Q: The target is a flavodoxin-like fold domain-containing protein from Bacteroidota, possibly a single domain of it.

Target sequence: MKTLIVLAHPNYGASVSNKALLEAFKEGEVIVHDLGAAFKDGKFDVAAEQKLLEAHDRVIFQYPTYWFNVPTLLKQYLDEVFAHGWAYGGGGEALKGKEFAVVTTVGQPVTNYCKEILGFTIEEIVLPMKATISYVKGKFIGLVCLGRDKTLQAFIPDELSRAKEAYRRLAL

Starting minibinder: DLYGKIDARTPEGREIIRMLVRAIRKEGRDAAAAAGRNVSDDVIRRHIKRSLKARYGVDAESPAFRPAVERALND

Computed backbone of the complex, before any changes:
């Protein structure tokens, strides 16, 4: 099983939450593809990105939740790389049967993402990603979300530990 | 380590529970209000209990925690 983590953070060096999630892995256990580093001159090298996706059995999108959605960087990656005639349409089936997952971070405790408090769930926030995966005939295999304590600007210990354990199960 | 193992039999553990209940209540009402929602006392009490268990392993329905949690909820 070859797992690729597509890391879609526009400023990963400053990310506390996304760094903490990757600490779930030891060197060599996964391949991390930093979209911030791959993004050059306002675009992606589509052929190179498509070859990288083809080389892996499982692809995990890791990103911070921005405005209840993906960051612009991930959206542009999907728009350019999941191309007509390759990912969909015109006989494009390059991602058919490939396993996909979402690992995302939010700025408050995950328990707030429910009907009674925020009015929506993490699952609802990631529905566009799940729909994208379904449309390209991929297999959605899981979702991990890491929150933070808004007041302390810190991790809730059980949330961090459980998120890292779930991430390992998802990737390995 | 602050939120490791909470022991409701000790004054320190009970104070931690009181602090967590107060913090979750405020945070939950603020989050709901930011989403344009006005939540009832019953809704916020259930949210606190759910959050205590999910975030800190404090099961408000267990005999070990129920008296301390109910006291904090009514405070």
């Amino acid at each position: 099983m070859k797992t690729l983590i597509v890391l879609a953070h526009p400023n990963y060096g400053a990310s506390v939450s996304n760094k903490a999630l990757l600490e779930a892995f030891k060197e060599g256990e996964v391949i991390v593809h930093d979209l911030g580093a791959a993004f050059k001159d306002g675009k992606f090298d589509v052929a190179a990105e498509q070859k990288l996706l083809e080389a892996h059995d499982r692809v995990i999108f890791q990103y911070p939740t921005y405005w209840f959605n993906v960051p612009t960087l991930l959206k542009q990656y999907l728009d350019e790389v999941f191309a007509h005639g390759w990912a969909y349409g015109g006989g494009g089936e390059a991602l058919k049967g490939k396993e996909f997952a979402v690992v995302t971070t939010v700025g408050q405790p995950v328990t707030n993402y429910c009907k009674e408090i925020l009015g929506f769930t993490i699952e609802e926030i990631v529905l566009p990603m799940k729909a994208t995966i379904s449309y390209v005939k991929g297999k959605f295999i899981g979702l991990v979300c890491l929150g933070r304590d808004k007041t302390l600007q810190a991790f809730i210990p059980d949330e961090l530990s459980r998120a890292k354990e779930a991430y390992r199960r998802l990737a390995l | 380590d602050l939120y490791g193992k909470i022991d409701a039999r000790t004054p320190e553990g009970r104070e931690i529970i009181r602090m967590l209940v107060r913090a979750i209540r405020k945070e939950g009402r603020d989050a709901a209000a930011a989403a344009g929602r006005n939540v009832s006392d019953d809704v916020i009490r259930r949210h606190i209990k759910r959050s205590l268990k999910a975030r800190y392993g404090v099961d408000a329905e267990s005999p070990a925690f129920r008296p301390a949690v109910e006291r904090a909820l009514n405070d």

Where is the binding site?

A: It lies mainly on target loops, with a few helical residues, along two stretches: Gln108 to Phe120 and Asp149 to Arg162. The binder has 75 residues, so any residue here numbered above 100 is the target's. All structures and binding effects are computed, not measured, and may be mistaken.

Q: With the starting design as the baseline, what does A32F do?

A: Predicted affinity decreases sharply. Ala32, in the binder's first helix, rests against the target's Ile117, and with phenylalanine there is no reliable binding arrangement. The space may be too tight for a ring. The baseline stays.

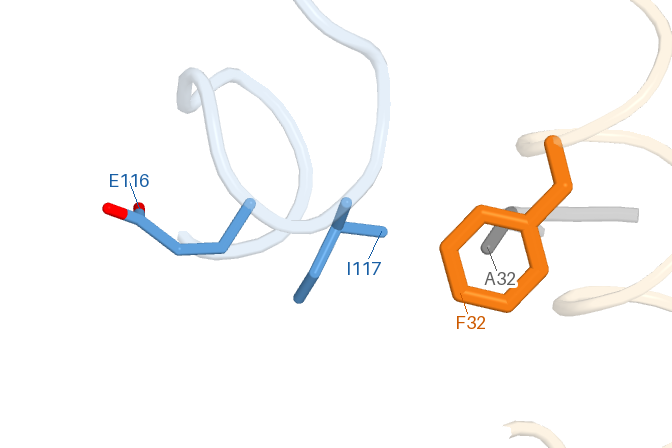
A32F beside target Glu116 and Ile117, with the old side chain gray, the new one orange and target residues blue. Only one of the repeated predictions is pictured each time, with dashes for its possible hydrogen bonds; the text counts only contacts that most of the models share.

Q: What about Y3R, K5R and Y56M together?

A: Predicted affinity increases, and this design becomes the baseline. In the second helix, Tyr56 only grazes the target, whereas Met56 settles against Leu152, Phe155 and Ile156. Binder Leu2, Met19 and Leu20 also reach Phe155. In the opening loop, Tyr3 lies on Leu152 and Pro157, while Arg3 lies against Arg162 despite their shared positive charge. Position 5 makes no lasting contact either way.

Hydrogen bonds from Glu27 to Asn112 and from the Ala54 backbone to Arg162 are lost. Better hydrophobic packing plausibly outweighs that, but no single change can take the credit.

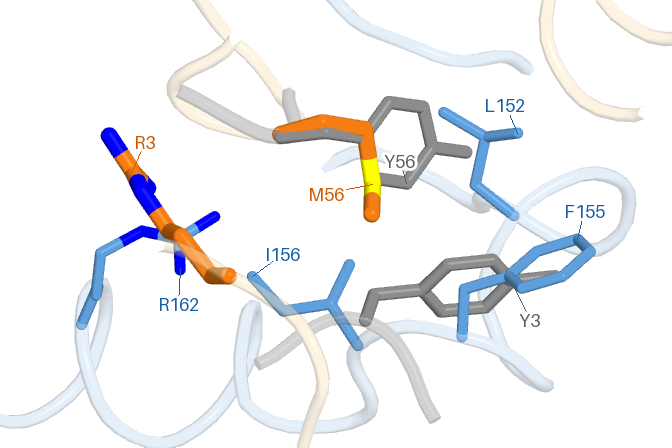
Y3R and Y56M, with the old binder laid onto the new pose, near target Leu152, Phe155, Ile156 and Arg162.

Q: How does M19W fare?

A: It increases predicted affinity and is carried forward. Met19, in the first helix, touches Phe155, and Trp19 touches both Phe155 and Leu152. The broad indole ring probably covers more of this hydrophobic patch.

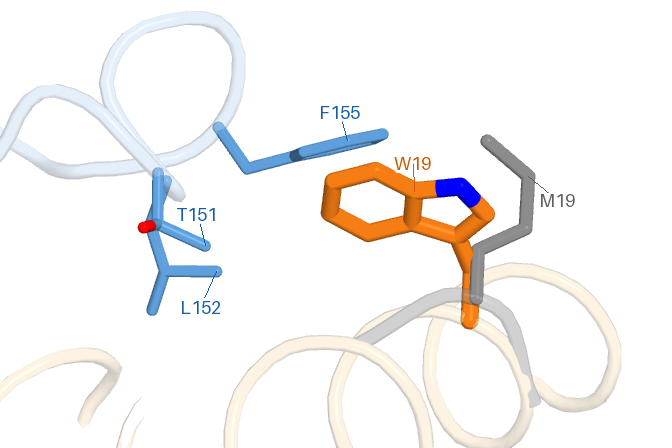
M19W with target Thr151, Leu152 and Phe155.

Q: And H47Q?

A: Predicted affinity decreases, so the baseline keeps His47. This second-helix histidine lies against Thr111 and Ile117 and hydrogen-bonds to Asn112. Glutamine keeps the Ile117 and Asn112 contacts but trades packing on Thr111 for a hydrogen bond to its backbone. These contacts do not clearly explain the decrease.

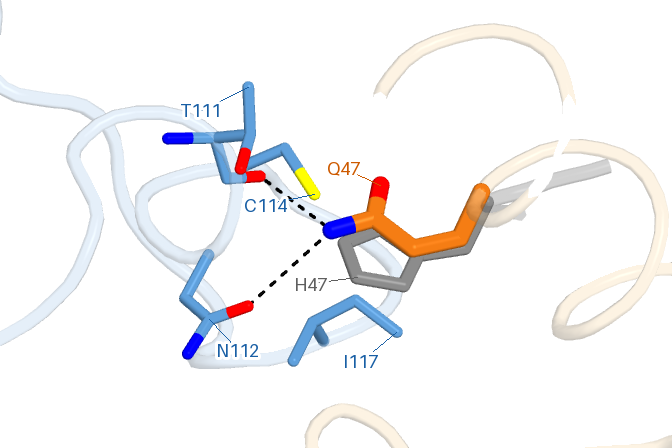
H47Q with target Thr111, Asn112, Cys114 and Ile117.

Q: What happens with R37A and R50Y?

A: There is a large decrease in predicted affinity, and neither is kept. Arg37, in the loop between the first two helices, hydrogen-bonds to the backbone of Lys115, Glu116 and Ile117, while Arg50 in the second helix has no stable partner. The changed binder cannot be placed with confidence. Alanine cannot supply those bonds, which is a likely cause, though the pair does not isolate it.

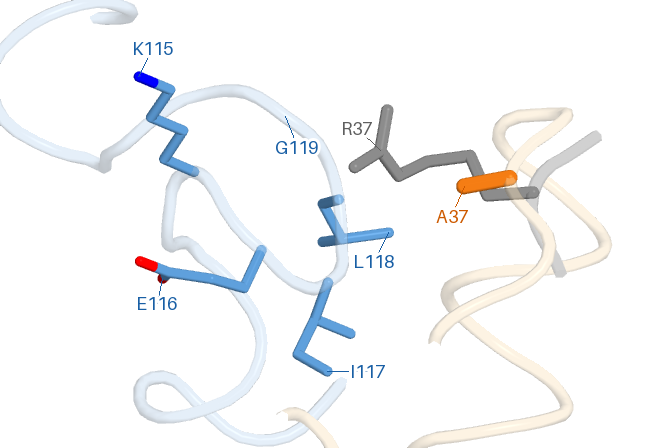
R37A beside the target stretch from Lys115 to Gly119.

Q: What if W19M and M56Y restore two starting residues?

A: Predicted affinity decreases, so Trp19 and Met56 stay. Met19 loses the tryptophan's contacts with Leu152 and Phe155, and Tyr56 keeps Ile156 but loses Phe155. Leu2 and Leu20 also come away from Phe155, suggesting that these binder residues grip the ring as a group.

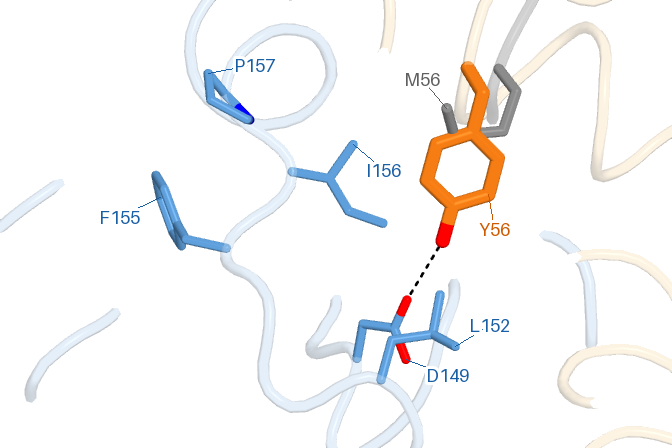
M56Y with target Asp149, Leu152, Phe155, Ile156 and Pro157.

Q: What do R9A and A31V do?

A: Predicted affinity is essentially unchanged, and the baseline stands. Loop position 9 has no steady contact before or after. In the first helix, Val31 packs against Gln108, Asn112 and Ile117, which Ala31 only brushes. However, Arg37 loses its bond to Ile117 and Met56 leaves Ile156, so gains and losses may cancel.

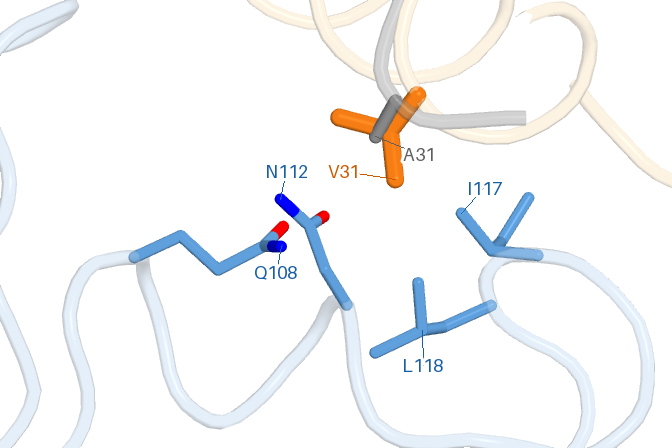
A31V with target Gln108, Asn112, Ile117 and Leu118.

Q: How about the charge reversal E27K?

A: It decreases predicted affinity and is dropped. Glu27, in the first helix, sits near the similarly negative Asp149, but packs against Pro109 and Thr151 and hydrogen-bonds to Thr151. Lys27 gives up those contacts for a salt bridge with Asp149. The glutamate's fit seems to be worth more than the charge pairing.

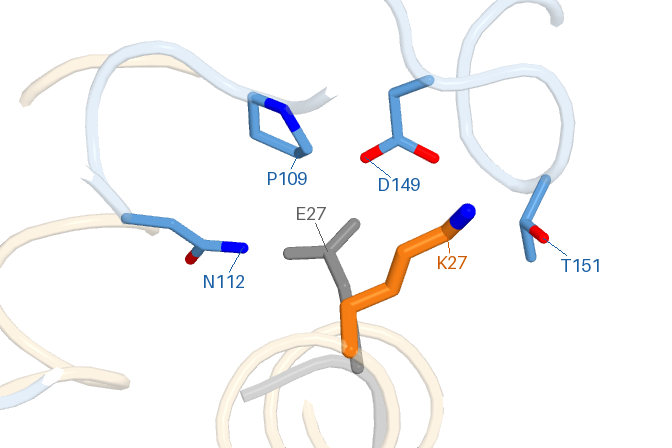
E27K with target Pro109, Asn112, Asp149 and Thr151.

Q: And D1N, A32F and M56R together?

A: Predicted affinity decreases greatly, and none is kept. In the baseline, Asp1 touches Pro157, Ala32 touches Ile117, and Met56 lies on Phe155 and Ile156. No dependable complex emerges after the changes. A32F is already damaging alone in the starting design, and a charge in the hydrophobic patch may add to the harm.

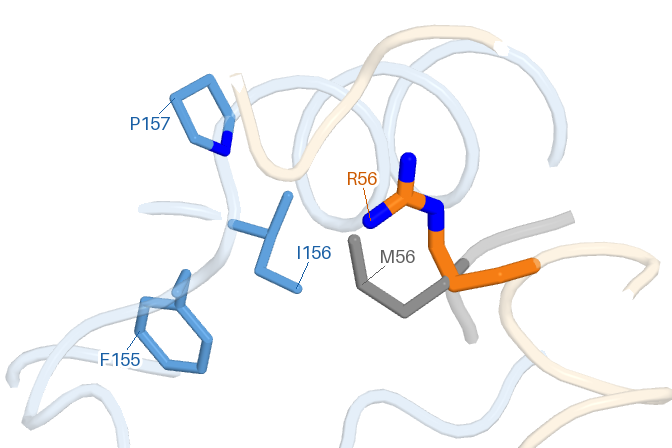
M56R with target Phe155, Ile156 and Pro157.

Q: What comes of S51D and A54E?

A: A steep decrease in predicted affinity rules the pair out. Ser51 and Ala54, in the second helix, only skim Thr111, and with the acidic residues the binder's placement becomes uncertain. Larger, charged side chains may be hard to accommodate so close to the target.

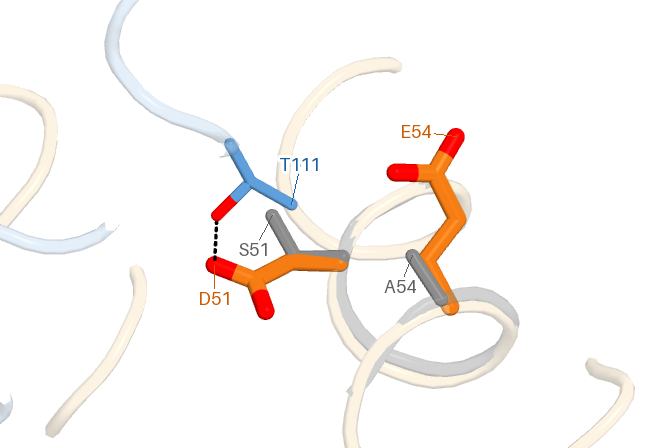
S51D and A54E beside target Thr111.

Q: What about L2V with R50K?

A: Predicted affinity decreases by a wide margin, leaving the baseline as it is. Leu2 lies on Phe155, whereas the shorter Val2 meets Pro157 instead. Position 50 has no lasting contact in either form, and Arg37 loses its bond to the Glu116 backbone. Loosening both regions may explain the result, although the two changes are not separated.

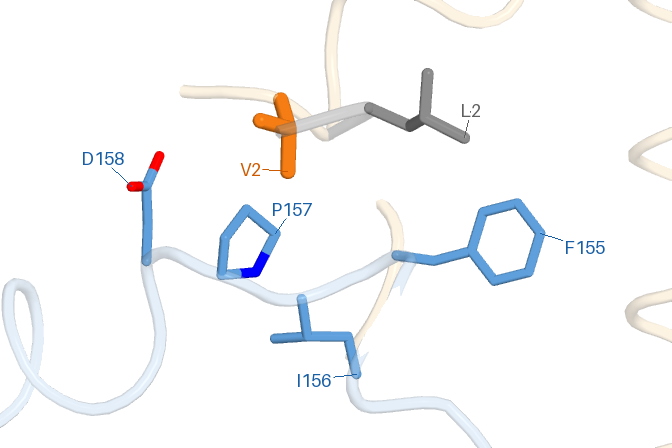
L2V with target Phe155, Ile156, Pro157 and Asp158.

Q: How does V39R do?

A: Predicted affinity decreases, so valine stays. Val39, in the connecting loop, scarcely reaches Glu116, while arginine packs against it and hydrogen-bonds to the backbone of Lys115 and Glu116. Elsewhere, Leu20 leaves Leu152 and Glu27 swaps its bond to Thr151 for one to Asn112. The new bonds may come at the cost of the wider fit.

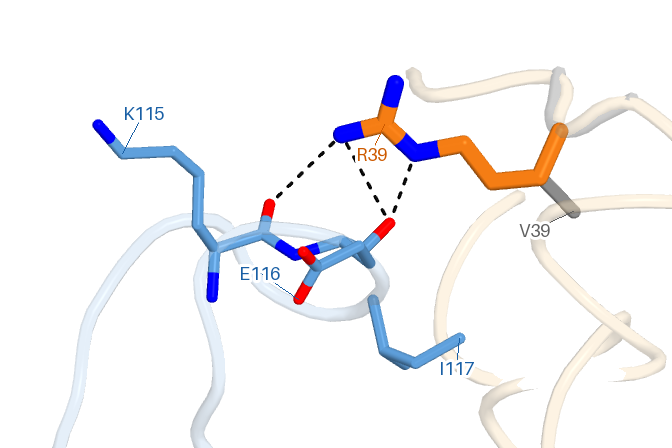
V39R with target Lys115, Glu116 and Ile117.

Q: What happens when A35M is paired with H47Q?

A: Predicted affinity increases, and both enter the baseline. Ala35, in the first helix, touches Leu118, and the longer Met35 reaches Phe120 as well. Gln47 again bonds to Asn112 and the Thr111 backbone. Since H47Q alone decreases predicted affinity from the same baseline, the gain points to Met35, probably through added hydrophobic contact.

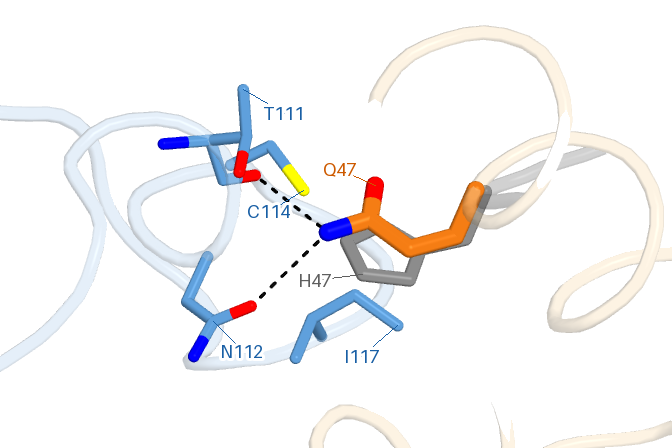
H47Q among target Thr111, Asn112, Cys114 and Ile117.

Q: And E27A with R37F?

A: The pair decreases predicted affinity severely and is discarded. Alanine cannot make Glu27's hydrogen bond to Thr151, nor phenylalanine Arg37's bonds to the target backbone, and the design has no trustworthy bound structure. Either loss could contribute.

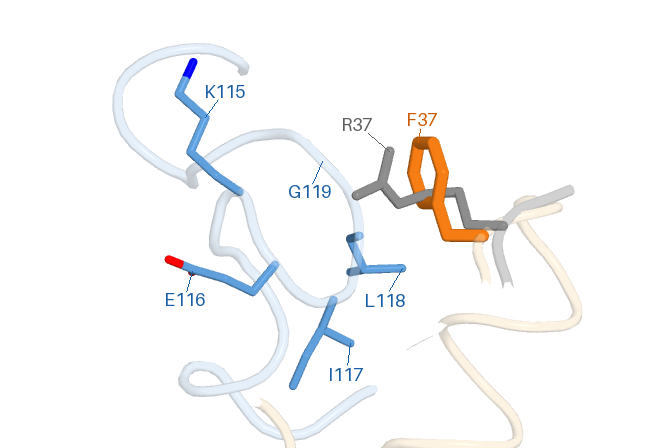
R37F beside the target stretch from Lys115 to Gly119.

Q: What do I24L and V58L give?

A: They give an increase in predicted affinity, and both join the baseline. Position 24, in the first helix, touches Leu152 with either side chain, and loop position 58 has no steady contact in either form. The contacts leave this gain unexplained.

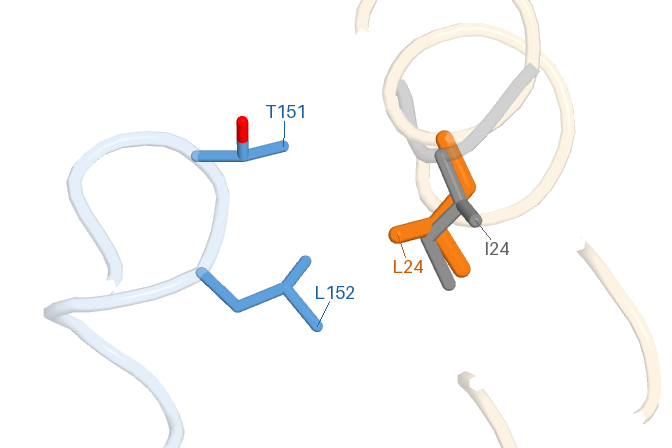
I24L with target Thr151 and Leu152.

Q: What about I44L?

A: Predicted affinity stays about level, and Ile44 is retained. This second-helix residue only grazes Ile117, and leucine makes no consistent contact, so little seems to depend on the swap.

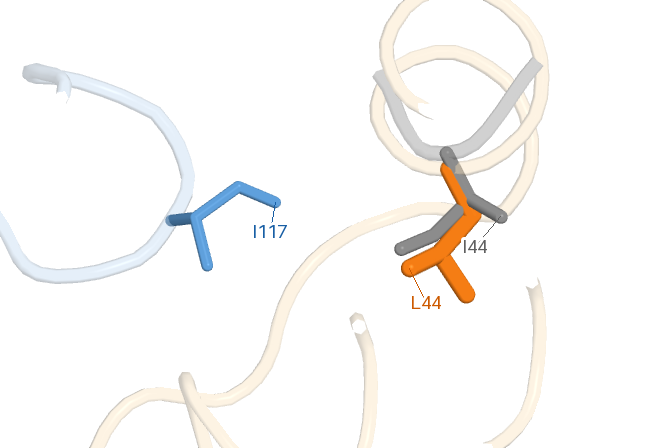
I44L beside target Ile117.

Q: Which design is best overall?

A: The one carrying Y3R, K5R, M19W, I24L, A35M, H47Q, Y56M and V58L. Its predicted affinity is far above that of the start, and its interface is modelled with confidence.

Its sequence: DLRGRIDARTPEGREIIRWLVRALRKEGRDAAAAMGRNVSDDVIRRQIKRSLKARMGLDAESPAFRPAVERALND

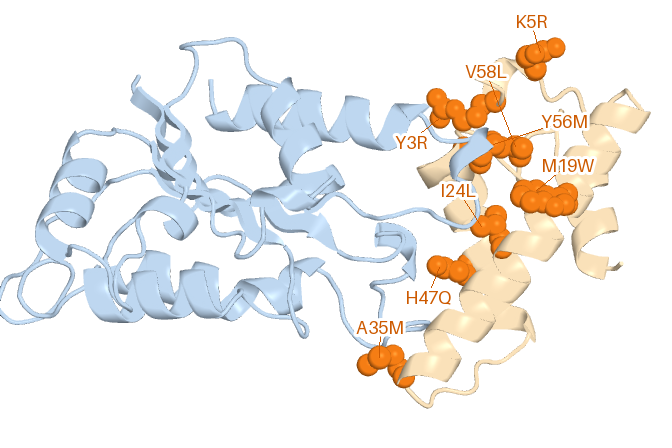
The whole final complex, with the target pale blue, the binder pale orange and side chains that differ from the start as orange spheres.

Q: So what does this target want from a binder?

A: The predictions favor hydrophobic cover in two places. Around target Leu152 and Phe155, that means a large aromatic at 19, a flexible methionine at 56, and aliphatic support from Leu2, Ile16, Leu20 and Leu24. Along Ile117, Leu118 and Phe120, it means a small residue at 32 and a long nonpolar one at 35.

The favored designs also keep polar anchors: Arg37 bonds to the backbone from Lys115 to Ile117, Glu27 to Thr151, and histidine or glutamine at 47 to Asn112. Arg55 bonds to Thr111 and pairs with Asp149 in the best design, though no change tests it.

The predictions argue against a bulky ring at 32, lysine at 27 and arginine at 39. On the less direct evidence of combined changes, they also disfavor replacing Arg37, shortening Leu2, putting a charge at 56, or placing acidic residues at 51 and 54.